Scientist: Our target is an anti-anti-sigma factor from Nonomuraea solani, possibly just one domain of it.
Target sequence: MYGRHPPLTDVTLVPHPLGLKVTGEIDYANRHVLAGALDQALQTGKQDLRLDLSGLTFIDVAGMRVIVAGAGRLPQGRRLILAPVSPQARRLLTLTGWRHASGLHMP
Starting minibinder, 63 residues: MSLEERLSPDKLITFREYMRLIKVHKKNPDKLEFINDAKARYGKSDDEDLREMFEVFAEEAKK

This is the structural model for those sequences.
Amino acid sequence: MYGRHPPLTDVTLVPHPLGLKVTGEIDYANRHVLAGALDQALQTGKQDLRLDLSGLTFIDVAGMRVIVAGAGRLPQGRRLILAPVSPQARRLLTLTGWRHASGLHMP
Amino acid sequence: MSLEERLSPDKLITFREYMRLIKVHKKNPDKLEFINDAKARYGKSDDEDLREMFEVFAEEAKK
Repeated sequence: MYGRHPPLTDVTLVPHPLGLKVTGEIDYANRHVLAGALDQALQTGKQDLRLDLSGLTFIDVAGMRVIVAGAGRLPQGRRLILAPVSPQARRLLTLTGWRHASGLHMP
Repeated sequence: MSLEERLSPDKLITFREYMRLIKVHKKNPDKLEFINDAKARYGKSDDEDLREMFEVFAEEAKK
């Protein structure tokens, strides 16, 4: 059977409203891709930053910490809005207690 | 030489984040369910470091 290699990760800047769309899987090998995209998005605008995680099929704890750390880097009054969140990501945020992290908003 | 001493930097970050949370929550098994998703994902890997990592997590969770 040829190629059972699934898509890795795609992190795409969304300009209006400002945000990122993440699809695929975040693991040890590509966590830096998410971190870089968040860094760039944090520097791009002044409004709340939206993170669409609906296409995220897997994220490990270290990957989720990248997101939580990104929210903590936002200036006061600016939020990282996680909408929509995949079931796996929601469960991980709940189990870690990071759902309530500074700067993070889950509608 | 321990697994932690052998891991590449990116794997070491993942290892340490999981170990930290396991140690915080090991007396509350319901809060350790976050390991299962990662085990399912990484258990399919041919990477022996990743497989050994989850054996270490399982042992730590039992302490």
What is the site like?

Colleague: It spans helices and loops, with nonpolar target residues such as F58, V61 and L95, the acids E25, D27 and D60, and the bases R31 and R65. The structures and binding effects here may be believable, but all are computed and none measured.

Scientist: What does the mutation pair E17L+Y18S do in the binder's first helix?

Colleague: It ranks far worse than the start. L17 still touches target V61 and reaches W98, but loses the glutamate's salt bridge to R65. S18 hardly reaches V61, whose backbone the tyrosine hydrogen-bonded. Either loss could be responsible.

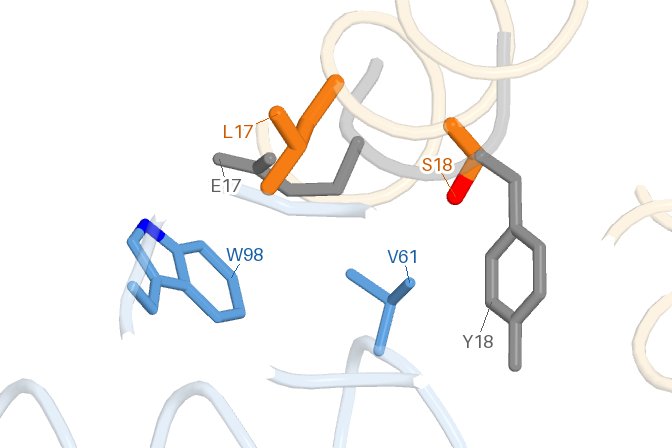
E17L+Y18S near target V61 and W98, with old side chains gray, new ones orange and target residues blue. These views use one predicted model apiece and draw its polar contacts as dashes; the text follows the consensus of the predictions, so the two can differ.

Scientist: And R41Q, in the second helix?

Colleague: Predicted affinity is much lower. Arginine lies against target F58 and forms salt bridges with E25 and D27. Neutral glutamine cannot form those bridges, and the design has no reliable placement.

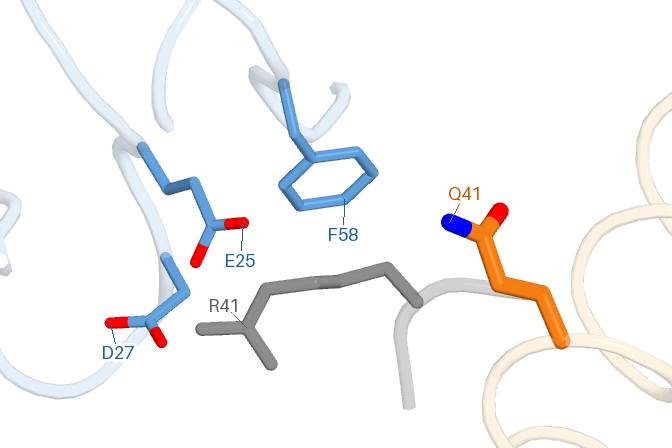
R41Q overlaid on the earlier pose, with target E25, D27 and F58.

Scientist: What about E17R?

Colleague: It is predicted to be strongly deleterious. The arginine contacts target V61 and W98, but the bridge to R65 is gone, and like charges probably repel there.

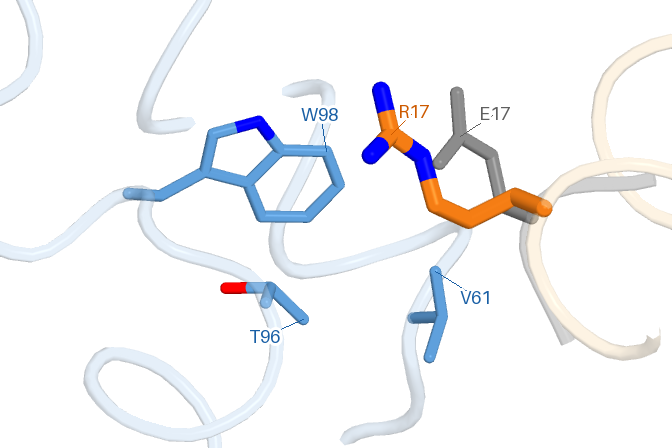
E17R with target V61, T96 and W98.

Scientist: L50I, in the third helix?

Colleague: It comes out far behind in the prediction. Both isomers rest against target Y28, so the contacts don't explain the drop.

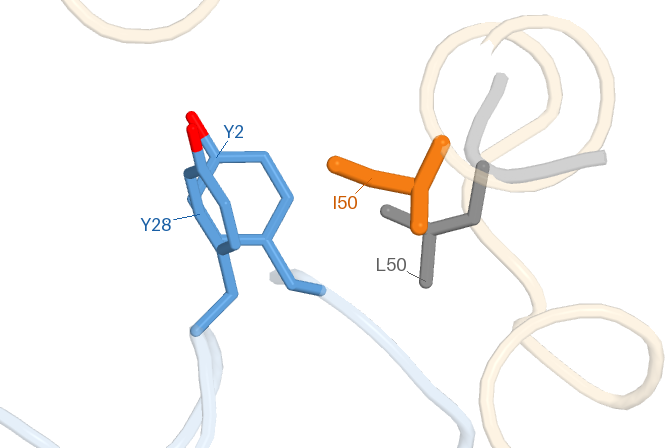
L50I with target Y2 and Y28.

Scientist: How does T14D fare, in the first helix?

Colleague: It ranks better and becomes the incumbent. Threonine only grazes target Y28 and A62. Aspartate packs against both, hydrogen-bonds to Y28 and forms salt bridges with R31 and R65. Binder E17 gives up its R65 bridge, but an acid between two arginines apparently more than compensates.

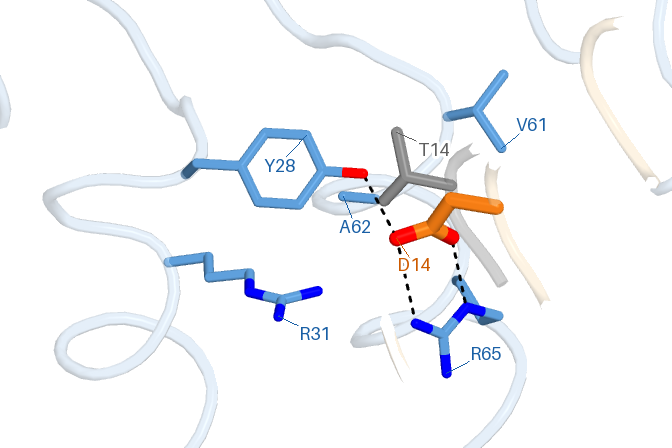
T14D with target Y28, R31, A62 and R65.

Scientist: Then D14T+E48P?

Colleague: The pair is predicted to be harmful. Threonine surrenders both salt bridges and the hydrogen bond to target Y28. Binder position 48 has no lasting contact either way, so I suspect the reversion, although proline could disturb the third helix.

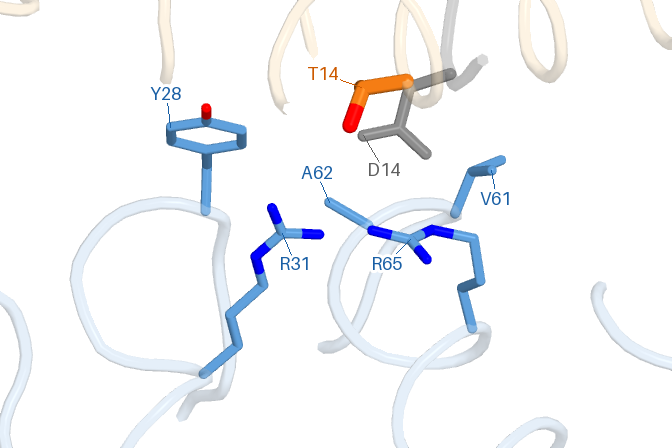
D14T with target Y28, R31, A62 and R65.

Scientist: What happens with Y18W?

Colleague: Predicted affinity falls sharply. Tryptophan keeps the packing against target V61 but not the backbone hydrogen bond. New contacts elsewhere, including binder E33 with target R91, don't make up the difference.

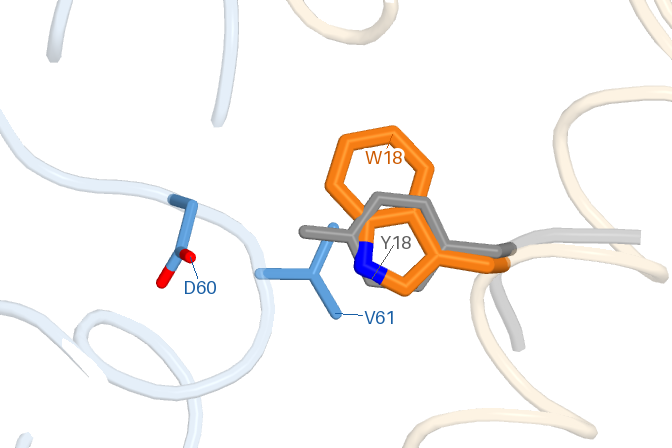
Y18W with target D60 and V61.

Scientist: And D14V?

Colleague: It ranks far below the incumbent. Valine touches target Y28 but can form neither salt bridges nor side-chain hydrogen bonds. Binder E17 regains target R65, yet that seems a poor substitute for an acid at 14.

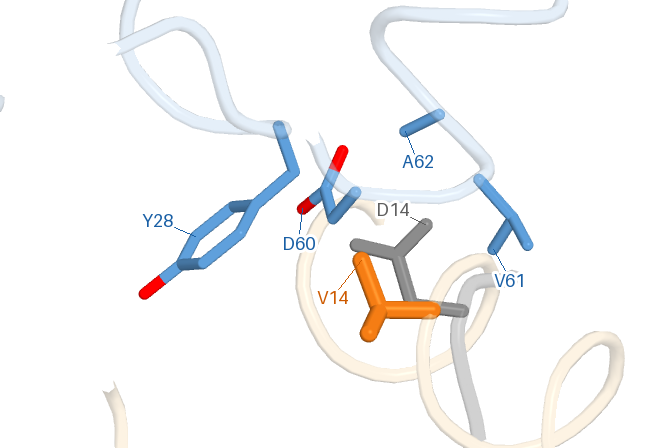
D14V with target Y28, D60, V61 and A62.

Scientist: What about R41L?

Colleague: It is predicted to be very harmful, and the binder's position becomes uncertain. Leucine might suit target F58, but offers no charge to E25 and D27.

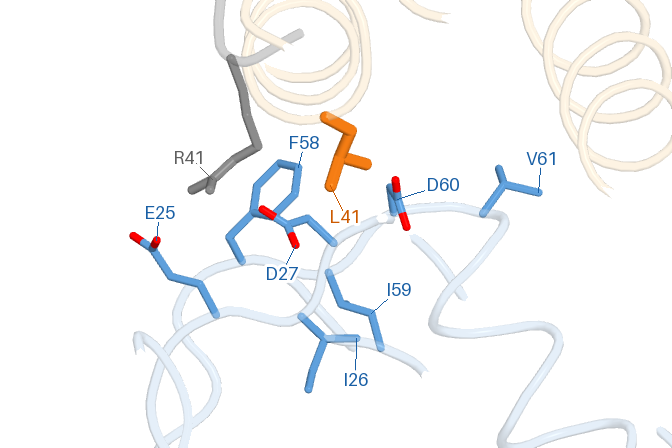
R41L overlaid on the earlier pose, with target E25, D27 and F58.

Scientist: Y18K+N28R, the latter in a binder loop?

Colleague: This design lands far behind in the prediction, and it docks differently. Lysine trades the tyrosine's hold on target V61 for salt bridges with E25 and D27. Binder N28 only brushed target L95, and its replacement finds no steady partner. The acids may draw the lysine away, though the two mutations aren't separated.

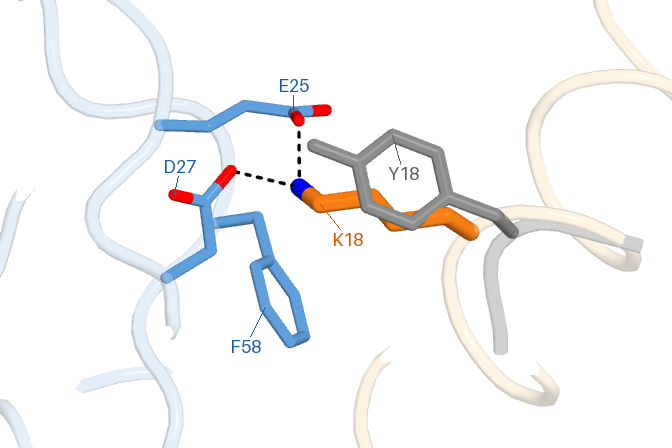
Y18K with target E25, D27 and F58.

Scientist: L21M, in the first helix?

Colleague: It is predicted to be beneficial and takes over as incumbent, keeping D14. Leucine contacts target L95 and T96, while methionine here contacts just L95. Its flexible chain may fit this nonpolar patch more comfortably, but the contacts alone don't account for the gain.

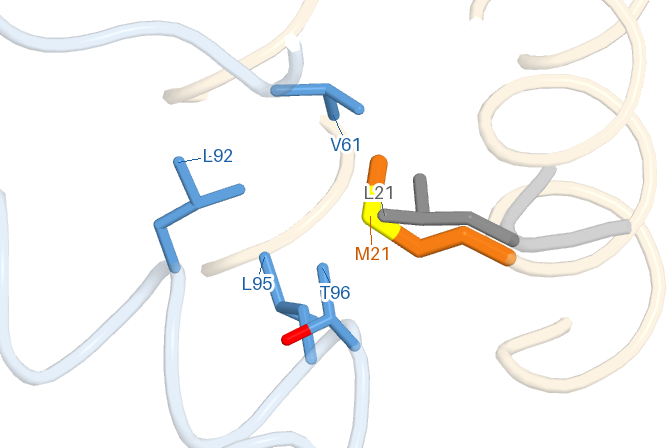
L21M with target V61, L92, L95 and T96.

Scientist: And K23R, further along that helix?

Colleague: It is predicted to be neutral, so lysine stays. Neither residue steadily touches the target, and the charge is unchanged.

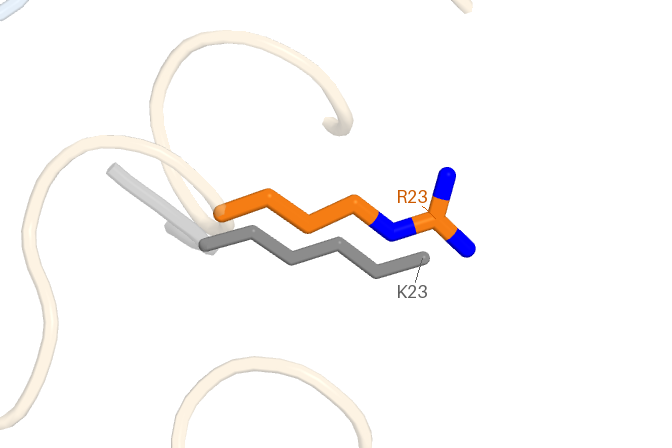
K23R, with no target residue near enough to draw.

Scientist: What does Y18H do?

Colleague: It ranks worse. Histidine still packs against target V61 but misses its backbone. Every replacement so far loses that hydrogen bond, suggesting that tyrosine's hydroxyl and reach matter.

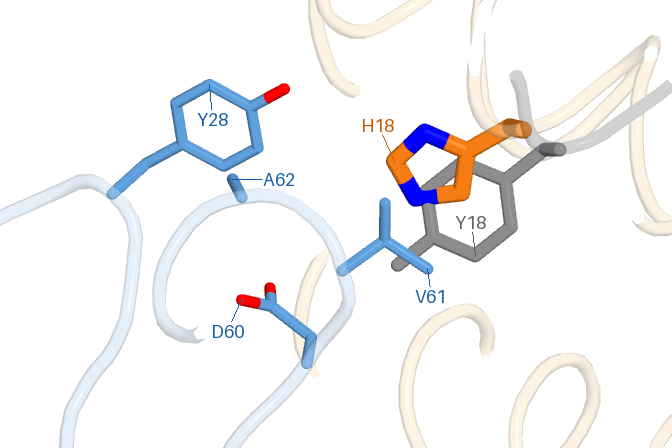
Y18H with target D60, V61 and A62.

Scientist: D37E, in the second helix?

Colleague: It is predicted to be harmless but no real help, and isn't kept. The longer acid settles against target F58, which aspartate only skims, so added contact need not improve a design.

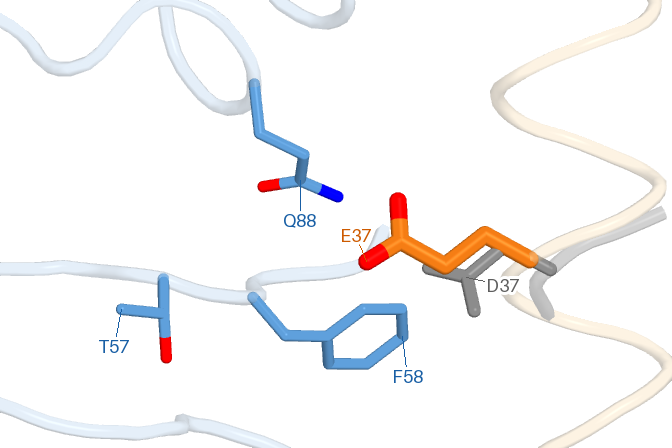
D37E with target T57, F58 and Q88.

Scientist: And E33Y+R41I, both in that helix?

Colleague: Predicted affinity is far lower, with no dependable docking. Binder E33 scarcely meets target R91, whereas R41 bridges to target E25 and lies on F58. Given the earlier single mutations at 41, losing arginine is probably enough to explain this.

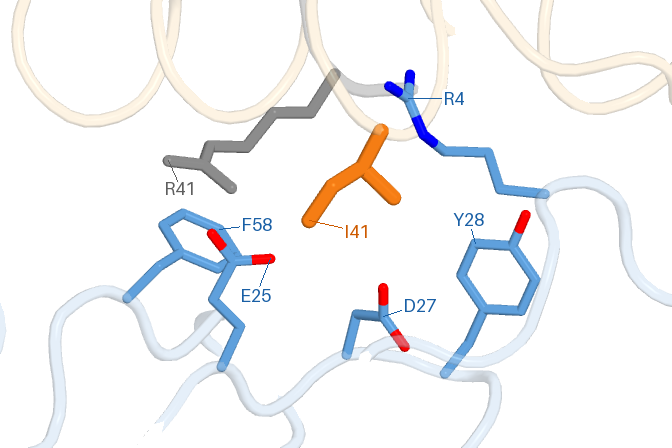
R41I with target E25, D27 and F58.

Scientist: How about K31L+Y42L, also in the second helix?

Colleague: The pair comes out ahead in the prediction and joins D14 and M21 in the incumbent. Binder position 31 only grazes target L95, before and after. L42 keeps the packing against target D27 and D60, but loses tyrosine's Y28 contact and both hydrogen bonds. Target Y28 now engages binder D10 and K11 instead of D14. That rearrangement may help, but neither mutation can be credited alone.

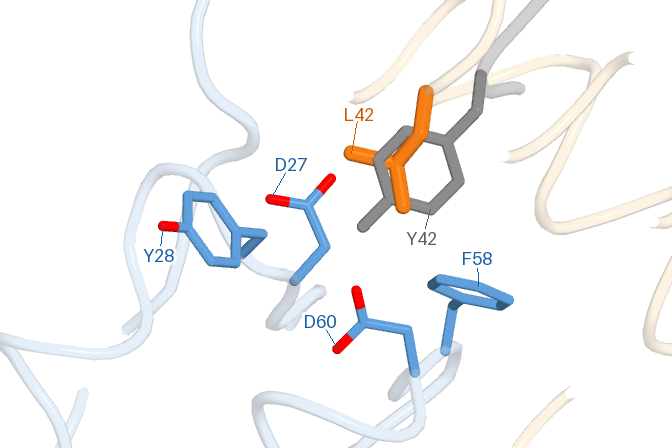
Y42L with target D27, Y28, F58 and D60.

Scientist: What about M21L in this background?

Colleague: It is predicted to be highly deleterious. Methionine now contacts both target L95 and T96, while leucine keeps only T96, and binder D10 loses its hydrogen bond to target Y28. Both comparisons favor methionine, perhaps because an unbranched chain fits better.

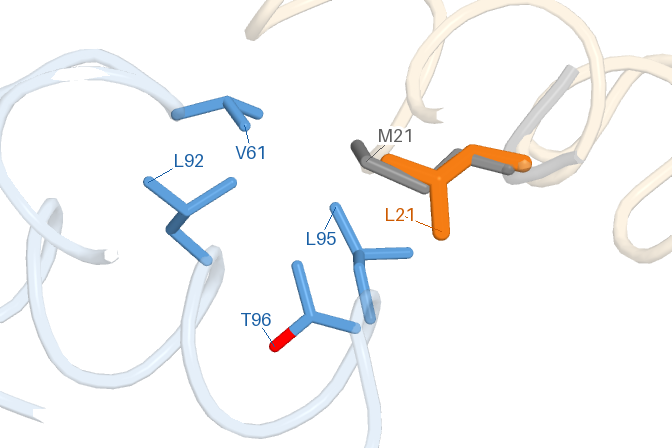
M21L with target V61, L92, L95 and T96.

Scientist: And L31V+R41K?

Colleague: It ranks much worse. Valine gains packing against target L95. Lysine keeps F58 but loses the E25 salt bridge, and binder D10 lets go of target Y28. Charge alone may not replace arginine's reach and broad tip, though valine could share the blame.

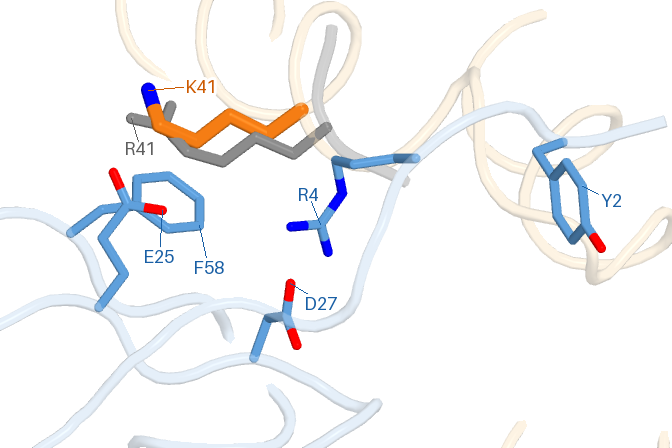
R41K with target E25, D27 and F58.

Scientist: Which design is best overall?

Colleague: The one carrying T14D+L21M+K31L+Y42L. It ranks far better than the start, with a confidently predicted interface.
Final sequence: MSLEERLSPDKLIDFREYMRMIKVHKKNPDLLEFINDAKARLGKSDDEDLREMFEVFAEEAKK

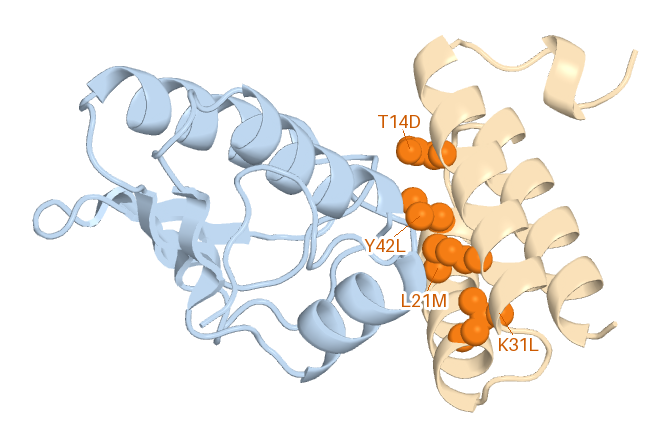
The final complex, target pale blue and binder pale orange, with side chains changed from the start as orange spheres.

Scientist: So what does this target want from a binder?

Colleague: The predictions favor arginine at binder position 41, facing target E25 and F58, and aspartate at 14, facing R65, with binder D10 pairing with target R31. They favor tyrosine at 18 to hydrogen-bond the target's V61 backbone, glutamate at 17, methionine at 21 against target L95 and T96, and leucine at 50 against target Y28. Binder F34 adds aromatic packing against target F58, V61 and L92, though it is never varied. Leucines at 31 and 42 are supported only together, while 23 and 37 tolerate conservative swaps. The predictions argue against replacing binder R41 or Y18, removing the acid at 14, putting a positive charge at 17, or assuming that similar nonpolar side chains are interchangeable at 21 and 50.